The target was a DUF3791 domain-containing protein from Bacteroidales.

Target sequence: MSRDKYNMLQYTVALVSEFSAHFGISQQQALNYLVRFKGLAHLEEFYNILHTHSFNDSIDALAKVCRNNGGRL

Starting antibody Fv, numbered sequentially along each chain: VH: EVQLQQSGPELVKPGASVKISCKASGYTFTNYLMNWVKQSHGKNLEWIGLILSNLGFTRYNQKFKGKATLTVDKSSRTAYMELLSLTSEDSAVYYCARDDIEETYFPVWGAGTTVTVSS VL: DIQMTQTTSSLSASLGDRVTISCRASQDISNDLHWYQQKPDGTVNLLIFYASNLQSGVPSRFSGSGSGTDYSLTISNLEQEDIATYFCQQTKDFPDTFGGGTKLEIK

Here is the predicted structure of the unmutated complex.
Amino acid sequence: MSRDKYNMLQYTVALVSEFSAHFGISQQQALNYLVRFKGLAHLEEFYNILHTHSFNDSIDALAKVCRNNGGRL
Amino acid sequence: EVQLQQSGPELVKPGASVKISCKASGYTFTNYLMNWVKQSHGKNLEWIGLILSNLGFTRYNQKFKGKATLTVDKSSRTAYMELLSLTSEDSAVYYCARDDIEETYFPVWGAGTTVTVSS
Amino acid sequence: DIQMTQTTSSLSASLGDRVTISCRASQDISNDLHWYQQKPDGTVNLLIFYASNLQSGVPSRFSGSGSGTDYSLTISNLEQEDIATYFCQQTKDFPDTFGGGTKLEIK
Repeated sequence: MSRDKYNMLQYTVALVSEFSAHFGISQQQALNYLVRFKGLAHLEEFYNILHTHSFNDSIDALAKVCRNNGGRL
Repeated sequence: EVQLQQSGPELVKPGASVKISCKASGYTFTNYLMNWVKQSHGKNLEWIGLILSNLGFTRYNQKFKGKATLTVDKSSRTAYMELLSLTSEDSAVYYCARDDIEETYFPVWGAGTTVTVSS
Repeated sequence: DIQMTQTTSSLSASLGDRVTISCRASQDISNDLHWYQQKPDGTVNLLIFYASNLQSGVPSRFSGSGSGTDYSLTISNLEQEDIATYFCQQTKDFPDTFGGGTKLEIK
């Protein structure tokens, strides 16, 4: 596993946890939601930008991507 | 058994407001979304919006912003929709319907609440 | 908004018939299409989710098909209890939108 992939995985875990807290849903629900509605795919594609933003800004971006892909949050 | 029990029919005057309720039972209320749907003329269905039962996060159809307000009371496991500034165009049957956060279809619906705005 | 069209607003058929109800979207909805049955008393039941998946407890004579913009609900071996209005719903893009409904009557 490359250093960049490891750092992305660590950021992903933190962001899923913050997404979970933001909406008041379980971490399992947050993970399933982000996978289902392409939020995780977006995070992987744009990690280099997202990890430089606040968690709130990154959560807003992920939520918008999910909404554009059928997500209801 | 999962059930959504809606409040009874409402007869209201133009310009007034009305608040209708949807009481949930048989599931963990805070883990689901509650949707509201308007049915006009016994036929046309329109999605009004949704509310996340835990923290009250809401999304609205733009058409209903300013008309409908969605709230929840977790202690009574009840979702509410308030309709403001009623006109005859608001006369309809209003349904609540539950979905999972990870899904987009509505497996459970209330029986509907008829709102009649008298002219 | 994505427009959902059910061109047949009412349909009459005989017991035992096979009927097909169509639903067309104004753009590709990638199988984010659900079918509901509304009984004459107003009761609404989910029949099919994601175009072709049968909801638990729904009789197997109901089936869904289609992709892209064109979707269908098929009822084989029509029964008296199938008197209802049938609605499609898309959930690909907000807001959710519904077709205008197809009322099924039995001769």

All structures and effects on binding were computed, so they are plausible estimates rather than measurements.

The first round changed T to A at heavy position 104, Y to D at light 50 and D to N at light 96. Heavy T104 had touched target F37 and R72, light Y50 had hydrogen-bonded to target R36, and light D96 had formed a salt bridge with R72. The mutations were predicted to be harmless, and the starting design remained the running best. Contacts with R72 thinned, but a new salt bridge from light D50 to R36 may have compensated.

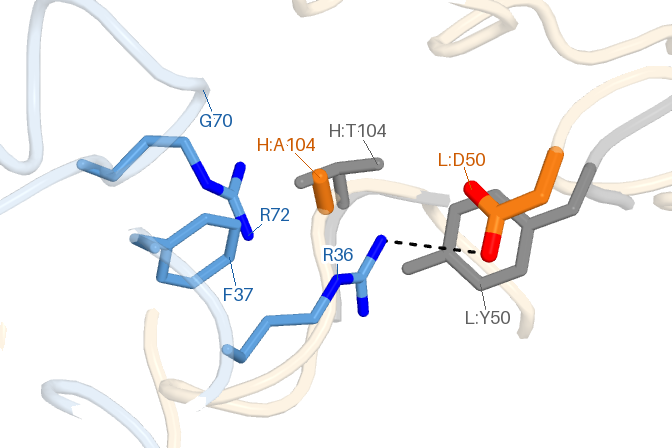
Heavy T104A and light Y50D near target R36, F37 and R72, with old side chains gray, new ones orange and target residues blue. In every panel, a dashed line is a polar contact in that particular model; the description keeps to bonds found in a majority of the models.

The second round introduced L to T at heavy position 50, which lay against target R72, and L to F at heavy 52, against target F23 and I25. Affinity was expected to change little, and neither was kept. The threonine still met R72 and the phenylalanine traded F23 for L73, apparently exchanging one hydrophobic contact for another.

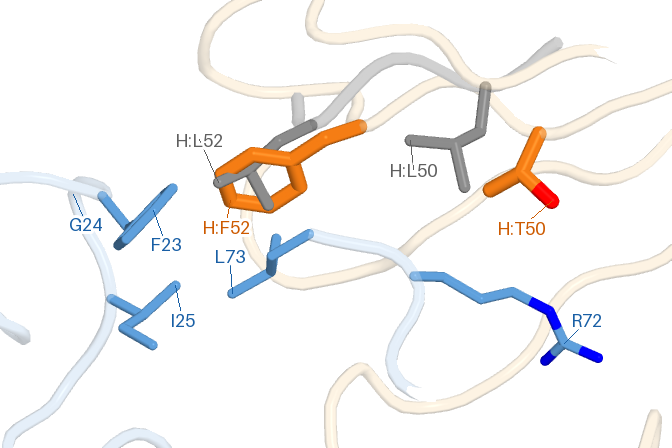
Heavy L50T and L52F beside target F23, I25, R72 and L73.

Next came D to Q at heavy position 99, E to G at heavy 103 and F to L at light 94. The acids had formed salt bridges with target R72 and R36, respectively, and the phenylalanine had rested on R72. The predicted effect was negative. No reliable binding mode emerged, perhaps because two charge pairs were removed at once.

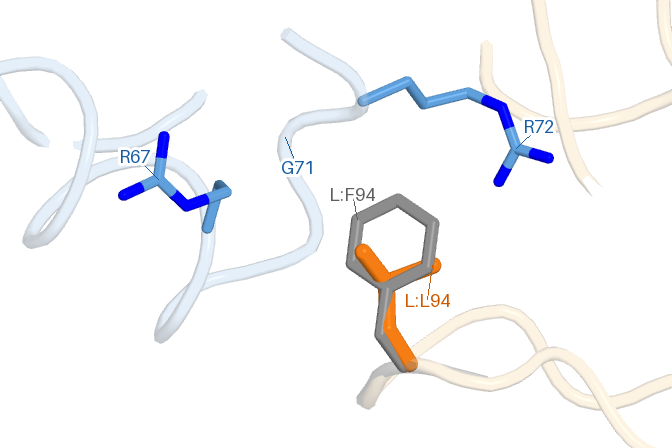
Light F94L, overlaid on the earlier pose, near target R67, G71 and R72.

Round four changed D to V at heavy position 99, E to Q at heavy 102 and F to Y at light 94. Heavy E102 had touched target N32, while the other two had engaged R72. The set was predicted to be harmless but was not adopted. Neither valine nor tyrosine held a steady contact, although the backbones of heavy Q102 and light T91 bonded to target R36 and R72, respectively. The heavy D99 salt bridge thus seemed dispensable in this setting.

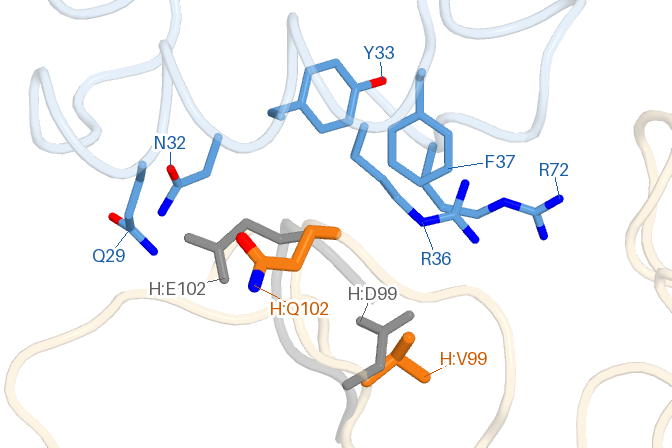
Heavy E102Q and D99V with target N32, R36 and R72.

In round five, E to G at heavy position 102, beside target N32, accompanied D to W at light 96, a charge partner of target R72. The pair was predicted to destabilize the complex severely, and the antibody could not be placed with confidence. Glycine may have loosened heavy CDR3, or tryptophan may have crowded R72.

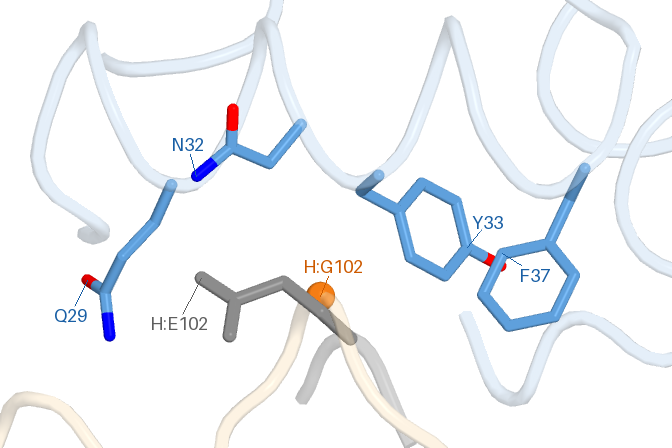
Heavy E102G near target Q29, N32 and Y33.

Round six combined R to K at heavy position 59 with E to R at heavy 102. The former site had touched target R67, despite their like charges, and bonded to the G71 backbone; the latter adjoined target N32. Affinity was expected to fall sharply. Without a dependable pose the cause was unclear, though a new positive charge near target R36 could have been repulsive.

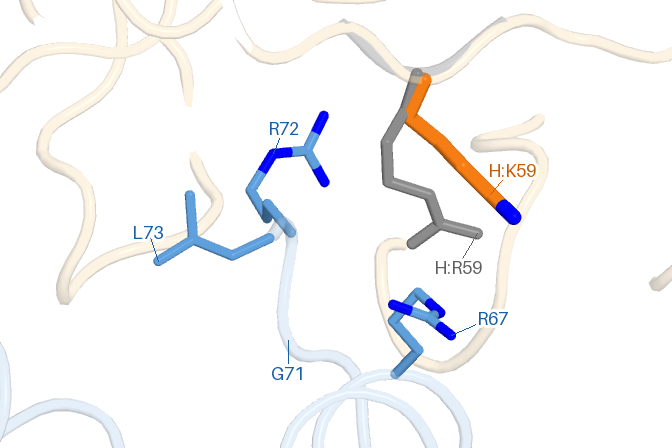
Heavy R59K, superimposed on the earlier pose, near target R67 and G71.

The seventh round paired F to D at heavy position 106, which only grazed target R72, with F to Y at light 94, which packed against it. This was predicted to be very harmful, and no convincing pose was found. Since the tyrosine had been tolerated in round four, suspicion fell on the aspartate, which may have removed aromatic support from heavy CDR3.

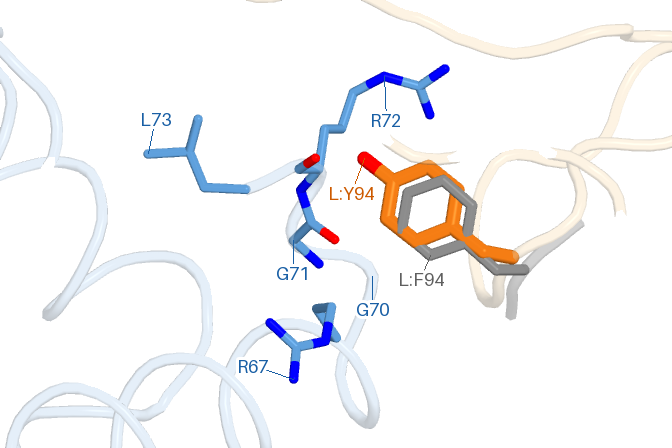
Light F94Y, laid onto the earlier pose, beside target G71 and R72.

Round eight made three heavy-chain mutations: L to E at position 33, E to Q at 103 and T to W at 104. The original residues had, in order, packed against target R72, paired with R36, and touched F37 and R72. The predicted effect was strongly negative, leaving the placement uncertain. Lost hydrophobic packing, a lost salt bridge and added bulk were all possible causes.

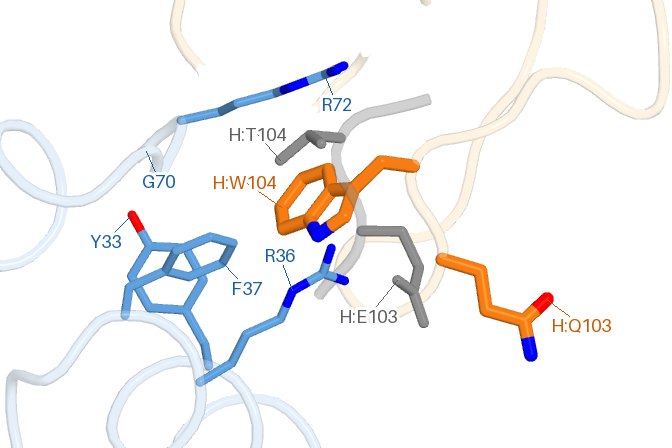
Heavy T104W and E103Q among target R36, F37 and R72.

Round nine brought D to E at heavy position 100, which had no steady contact, and T to K at heavy 104, against target F37 and R72. These were predicted to stabilize the complex and became part of the running best. The lysine kept both contacts and also reached target G70, while heavy N31 gained a bond to the target G24 backbone. The longer side chain plausibly covered more surface, though an indirect contribution from heavy E100, still without a steady contact, could not be excluded.

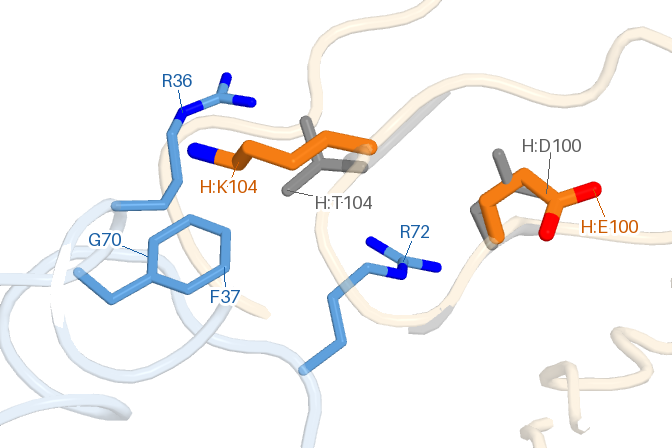
Heavy T104K and D100E near target F37, G70 and R72.

In round ten, heavy CDR2 received N to S at position 54 and L to R at 55. The asparagine had bonded to the target G24 backbone, and the leucine had packed on F23 and G24. The pair was expected to enhance affinity and was carried forward. Serine bonded to the backbone of F23, while arginine preserved the packing and added bonds to the backbones of target A21 and H22. Exposed carbonyls at a helix end suit such donors, which probably outweighed the few contacts lost nearby.

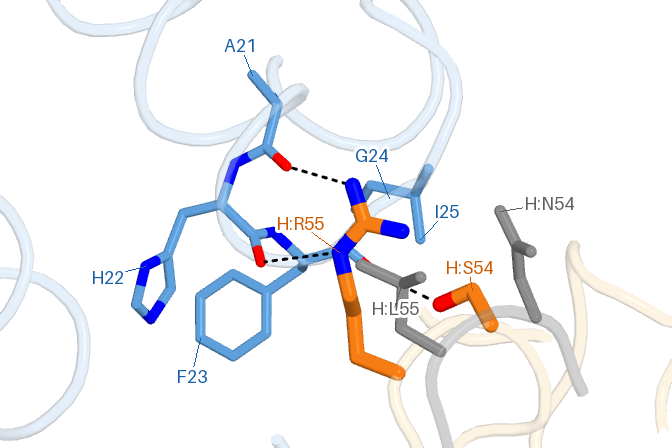
Heavy L55R and N54S along target A21, H22, F23 and G24.

The eleventh round tested E to Q at heavy position 103, the salt-bridge partner of target R36, and K to R at light 92, which brushed target G70. Relative to the updated running best, the predicted effect was negative. The arginine remained marginal, while the glutamine lost the bridge and merely skimmed target R72, making the missing charge the likelier cause.

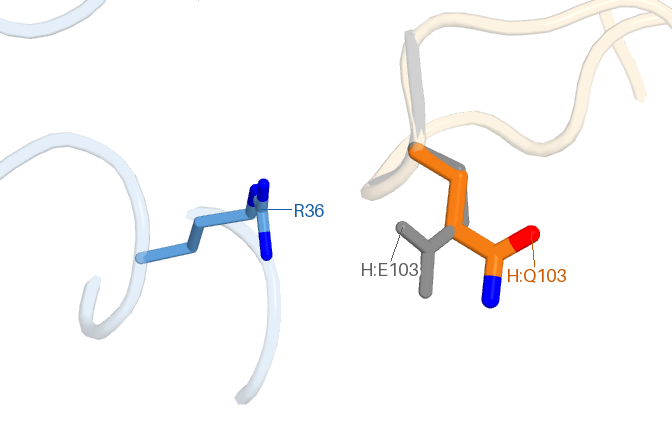
Heavy E103Q beside target R36.

Round twelve altered the heavy chain with N to S at position 31, G to D at 56 and K to R at 104. The asparagine had contacted target Q29, the glycine nothing consistently, and the lysine target F37, G70 and R72. The combination was predicted to be helpful and became the running best. Serine kept a backbone bond to Q29, bonded to the target G24 backbone and packed against I25. Arginine retained the lysine's contacts despite nearing the positive target R36, and aspartate found no steady partner. A closer fit around G24 may explain the gain, but no mutation was tested alone.

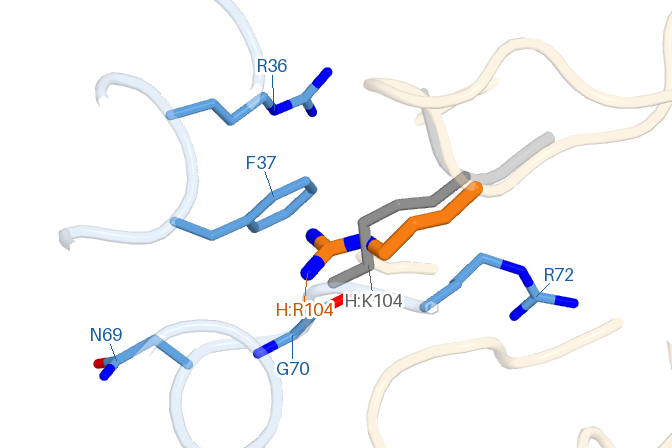
Heavy K104R with target R36, F37, G70 and R72.

Round thirteen introduced E to D at heavy position 102, R to T at heavy 104 and F to L at light 94. Heavy E102 now bonded through its backbone to target R36, heavy R104 spanned F37, G70 and R72, and light F94 lay on R72. The predicted effect was neutral, so the running best stood. Threonine lost G70 but bonded to R72 through its backbone, and aspartate added packing on target N32 and Y33. These gains possibly offset the leucine's fainter contact.

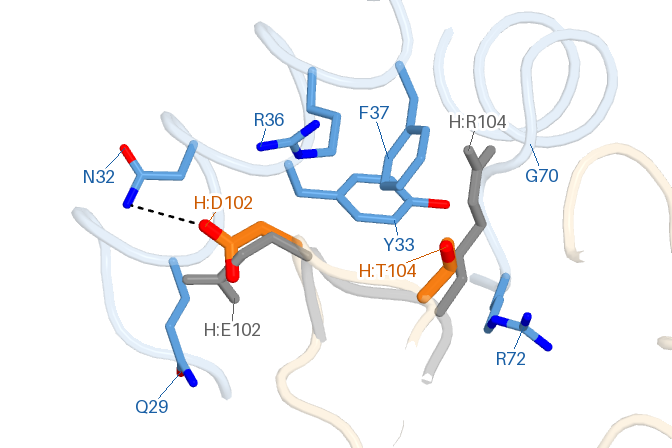
Heavy R104T and E102D near target N32, Y33, R36, F37 and R72.

Round fourteen comprised L to Q at heavy position 52, F to A at heavy 57 and F to L at light 94. Both heavy residues had packed against target F23 and L73, and the light residue against R72. A large reduction in affinity was expected. Glutamine touched L73 and bonded to the F23 backbone, but alanine lost contact, and heavy S31 let go of target G24 and I25. The leucine still met R72, so stripping the hydrophobic cover from F23 seemed the main cost.

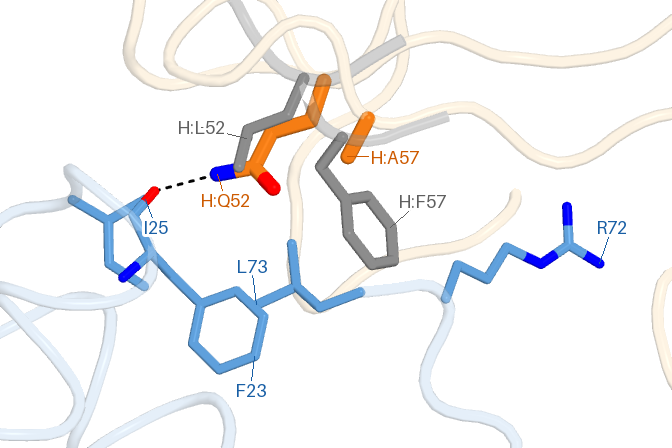
Heavy L52Q and F57A facing target F23 and L73.

Round fifteen changed L to P at heavy position 52, R to Y at heavy 55 and F to L at light 94. These sites had respectively contacted target F23 and L73, the stretch from A21 to G24, and R72. The mutations were predicted to destabilize the complex. Leucine stayed on R72, but proline touched only L73, and tyrosine packed on H22 and F23 without the arginine's hydrogen bonds. The hold on the helix end had probably weakened.

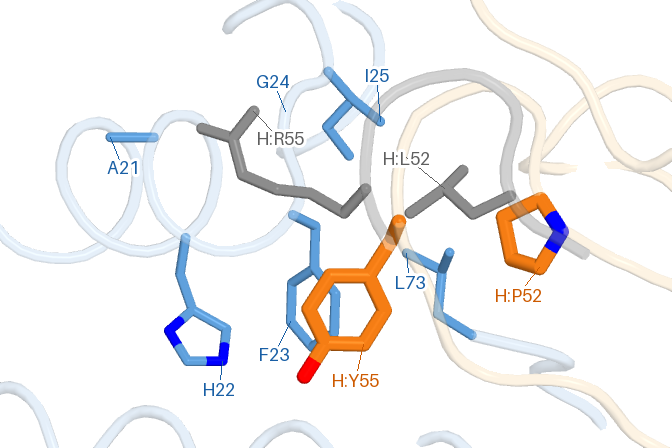
Heavy R55Y and L52P near target A21, H22, F23 and L73.

Round sixteen applied L to E at heavy position 33 and F to E at light 94, both of which had packed against target R72. The pair was predicted to be highly harmful. Neither glutamate formed a salt bridge: the light one still lay against R72, and the heavy one scarcely reached it. The arginine apparently needed nonpolar flanks more than additional acids.

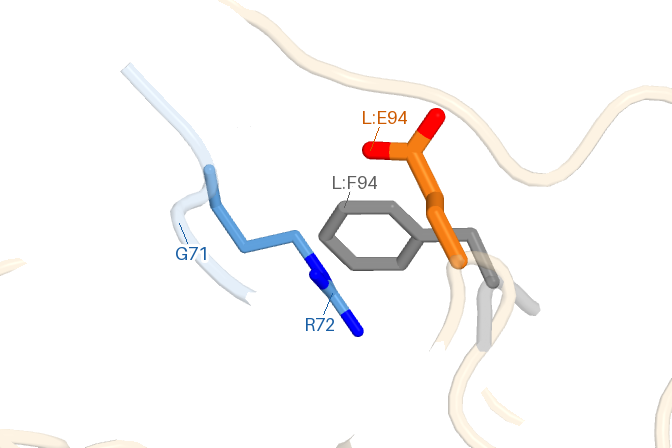
Light F94E beside target G71 and R72.

In round seventeen, the heavy chain received L to M at position 33, S to D at 54 and R to I at 104. The old residues had touched target R72, the F23 and G24 backbones, and F37, G70 and R72, respectively. The set was expected to reduce affinity. Methionine added target L73, but aspartate lost the serine's hydrogen bonds and isoleucine lost G70, while heavy N35 and D99 released R72. A carboxylate cannot normally donate to backbone carbonyls, which may explain part of the decline.

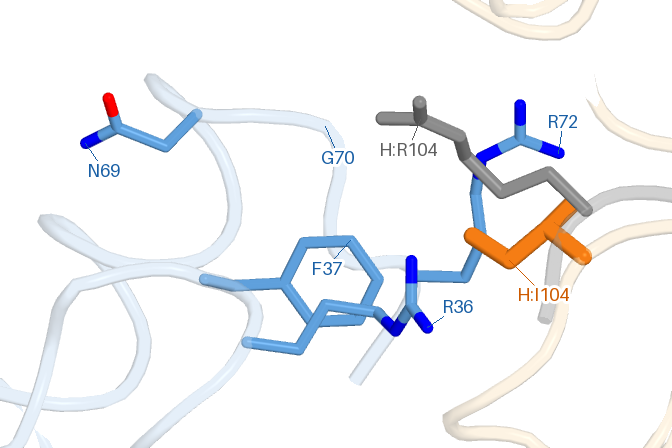
Heavy R104I near target F37, G70 and R72.

Round eighteen made R to L mutations at heavy positions 55 and 104, with D to K at light 96. The arginines had bonded to target A21 and H22 and packed across F37, G70 and R72, respectively, while the aspartate had paired with R72. The predicted effect was strongly negative, with no trustworthy pose. Leucine at heavy 55 had been compatible with the starting pose, so charge reversal beside R72 was a likelier, though unproven, cause.

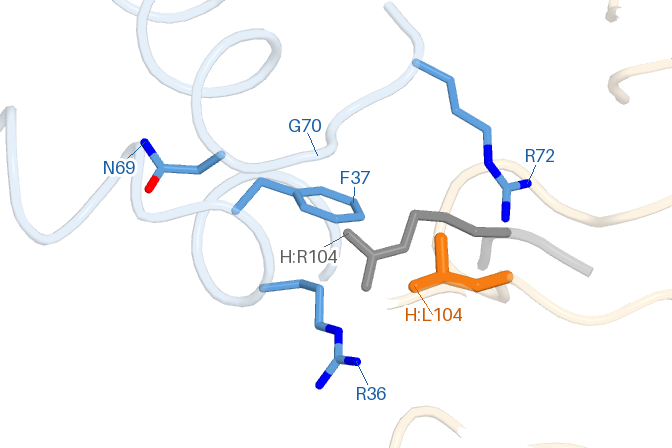
Heavy R104L beside target F37, G70 and R72.

The best design overall came from round twelve and carried heavy S31, S54, R55, D56, E100 and R104, with the light chain unchanged. It was predicted to bind far better than the start, with moderate confidence in the interface.

Its sequence was: VH: EVQLQQSGPELVKPGASVKISCKASGYTFTSYLMNWVKQSHGKNLEWIGLILSSRDFTRYNQKFKGKATLTVDKSSRTAYMELLSLTSEDSAVYYCARDEIEERYFPVWGAGTTVTVSS VL: DIQMTQTTSSLSASLGDRVTISCRASQDISNDLHWYQQKPDGTVNLLIFYASNLQSGVPSRFSGSGSGTDYSLTISNLEQEDIATYFCQQTKDFPDTFGGGTKLEIK

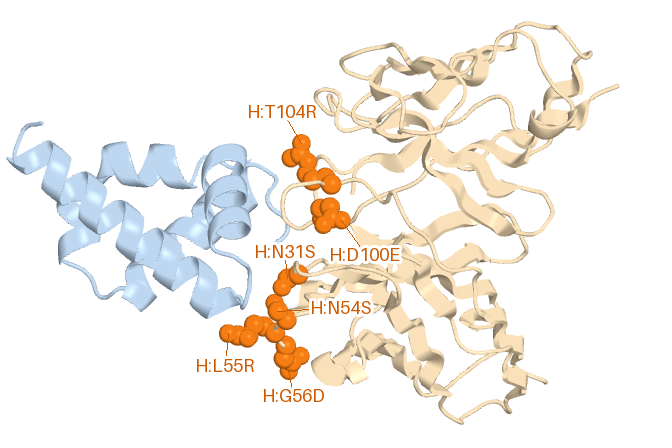
The final complex, with the target pale blue, the binder pale orange and the mutated side chains as orange spheres.

Overall, the predictions favored enclosing target R72 with nonpolar residues at heavy 33 and light 94, supported by heavy L50, N35 and D99 and light D96. Either aspartate could be neutralized in some combinations, but variants with acidic flanks, or with tryptophan or lysine at light 96, fared badly. Target R36 appeared to want an acid at heavy 103, since every variant lacking it was predicted to bind less well. The patch at target F23, I25 and L73 suited hydrophobic residues at heavy 52, 57 and 101, and the backbone from target A21 to G24 suited hydrogen-bond donors such as heavy S31, S54 and R55. Lysine or arginine at heavy 104 extended packing from target F37 to G70, though threonine could also serve. The predictions argued against uncovering target F23, putting an acid at heavy 54 or 106, and using glycine at heavy 102 or 103, although each of these was tested only alongside other mutations.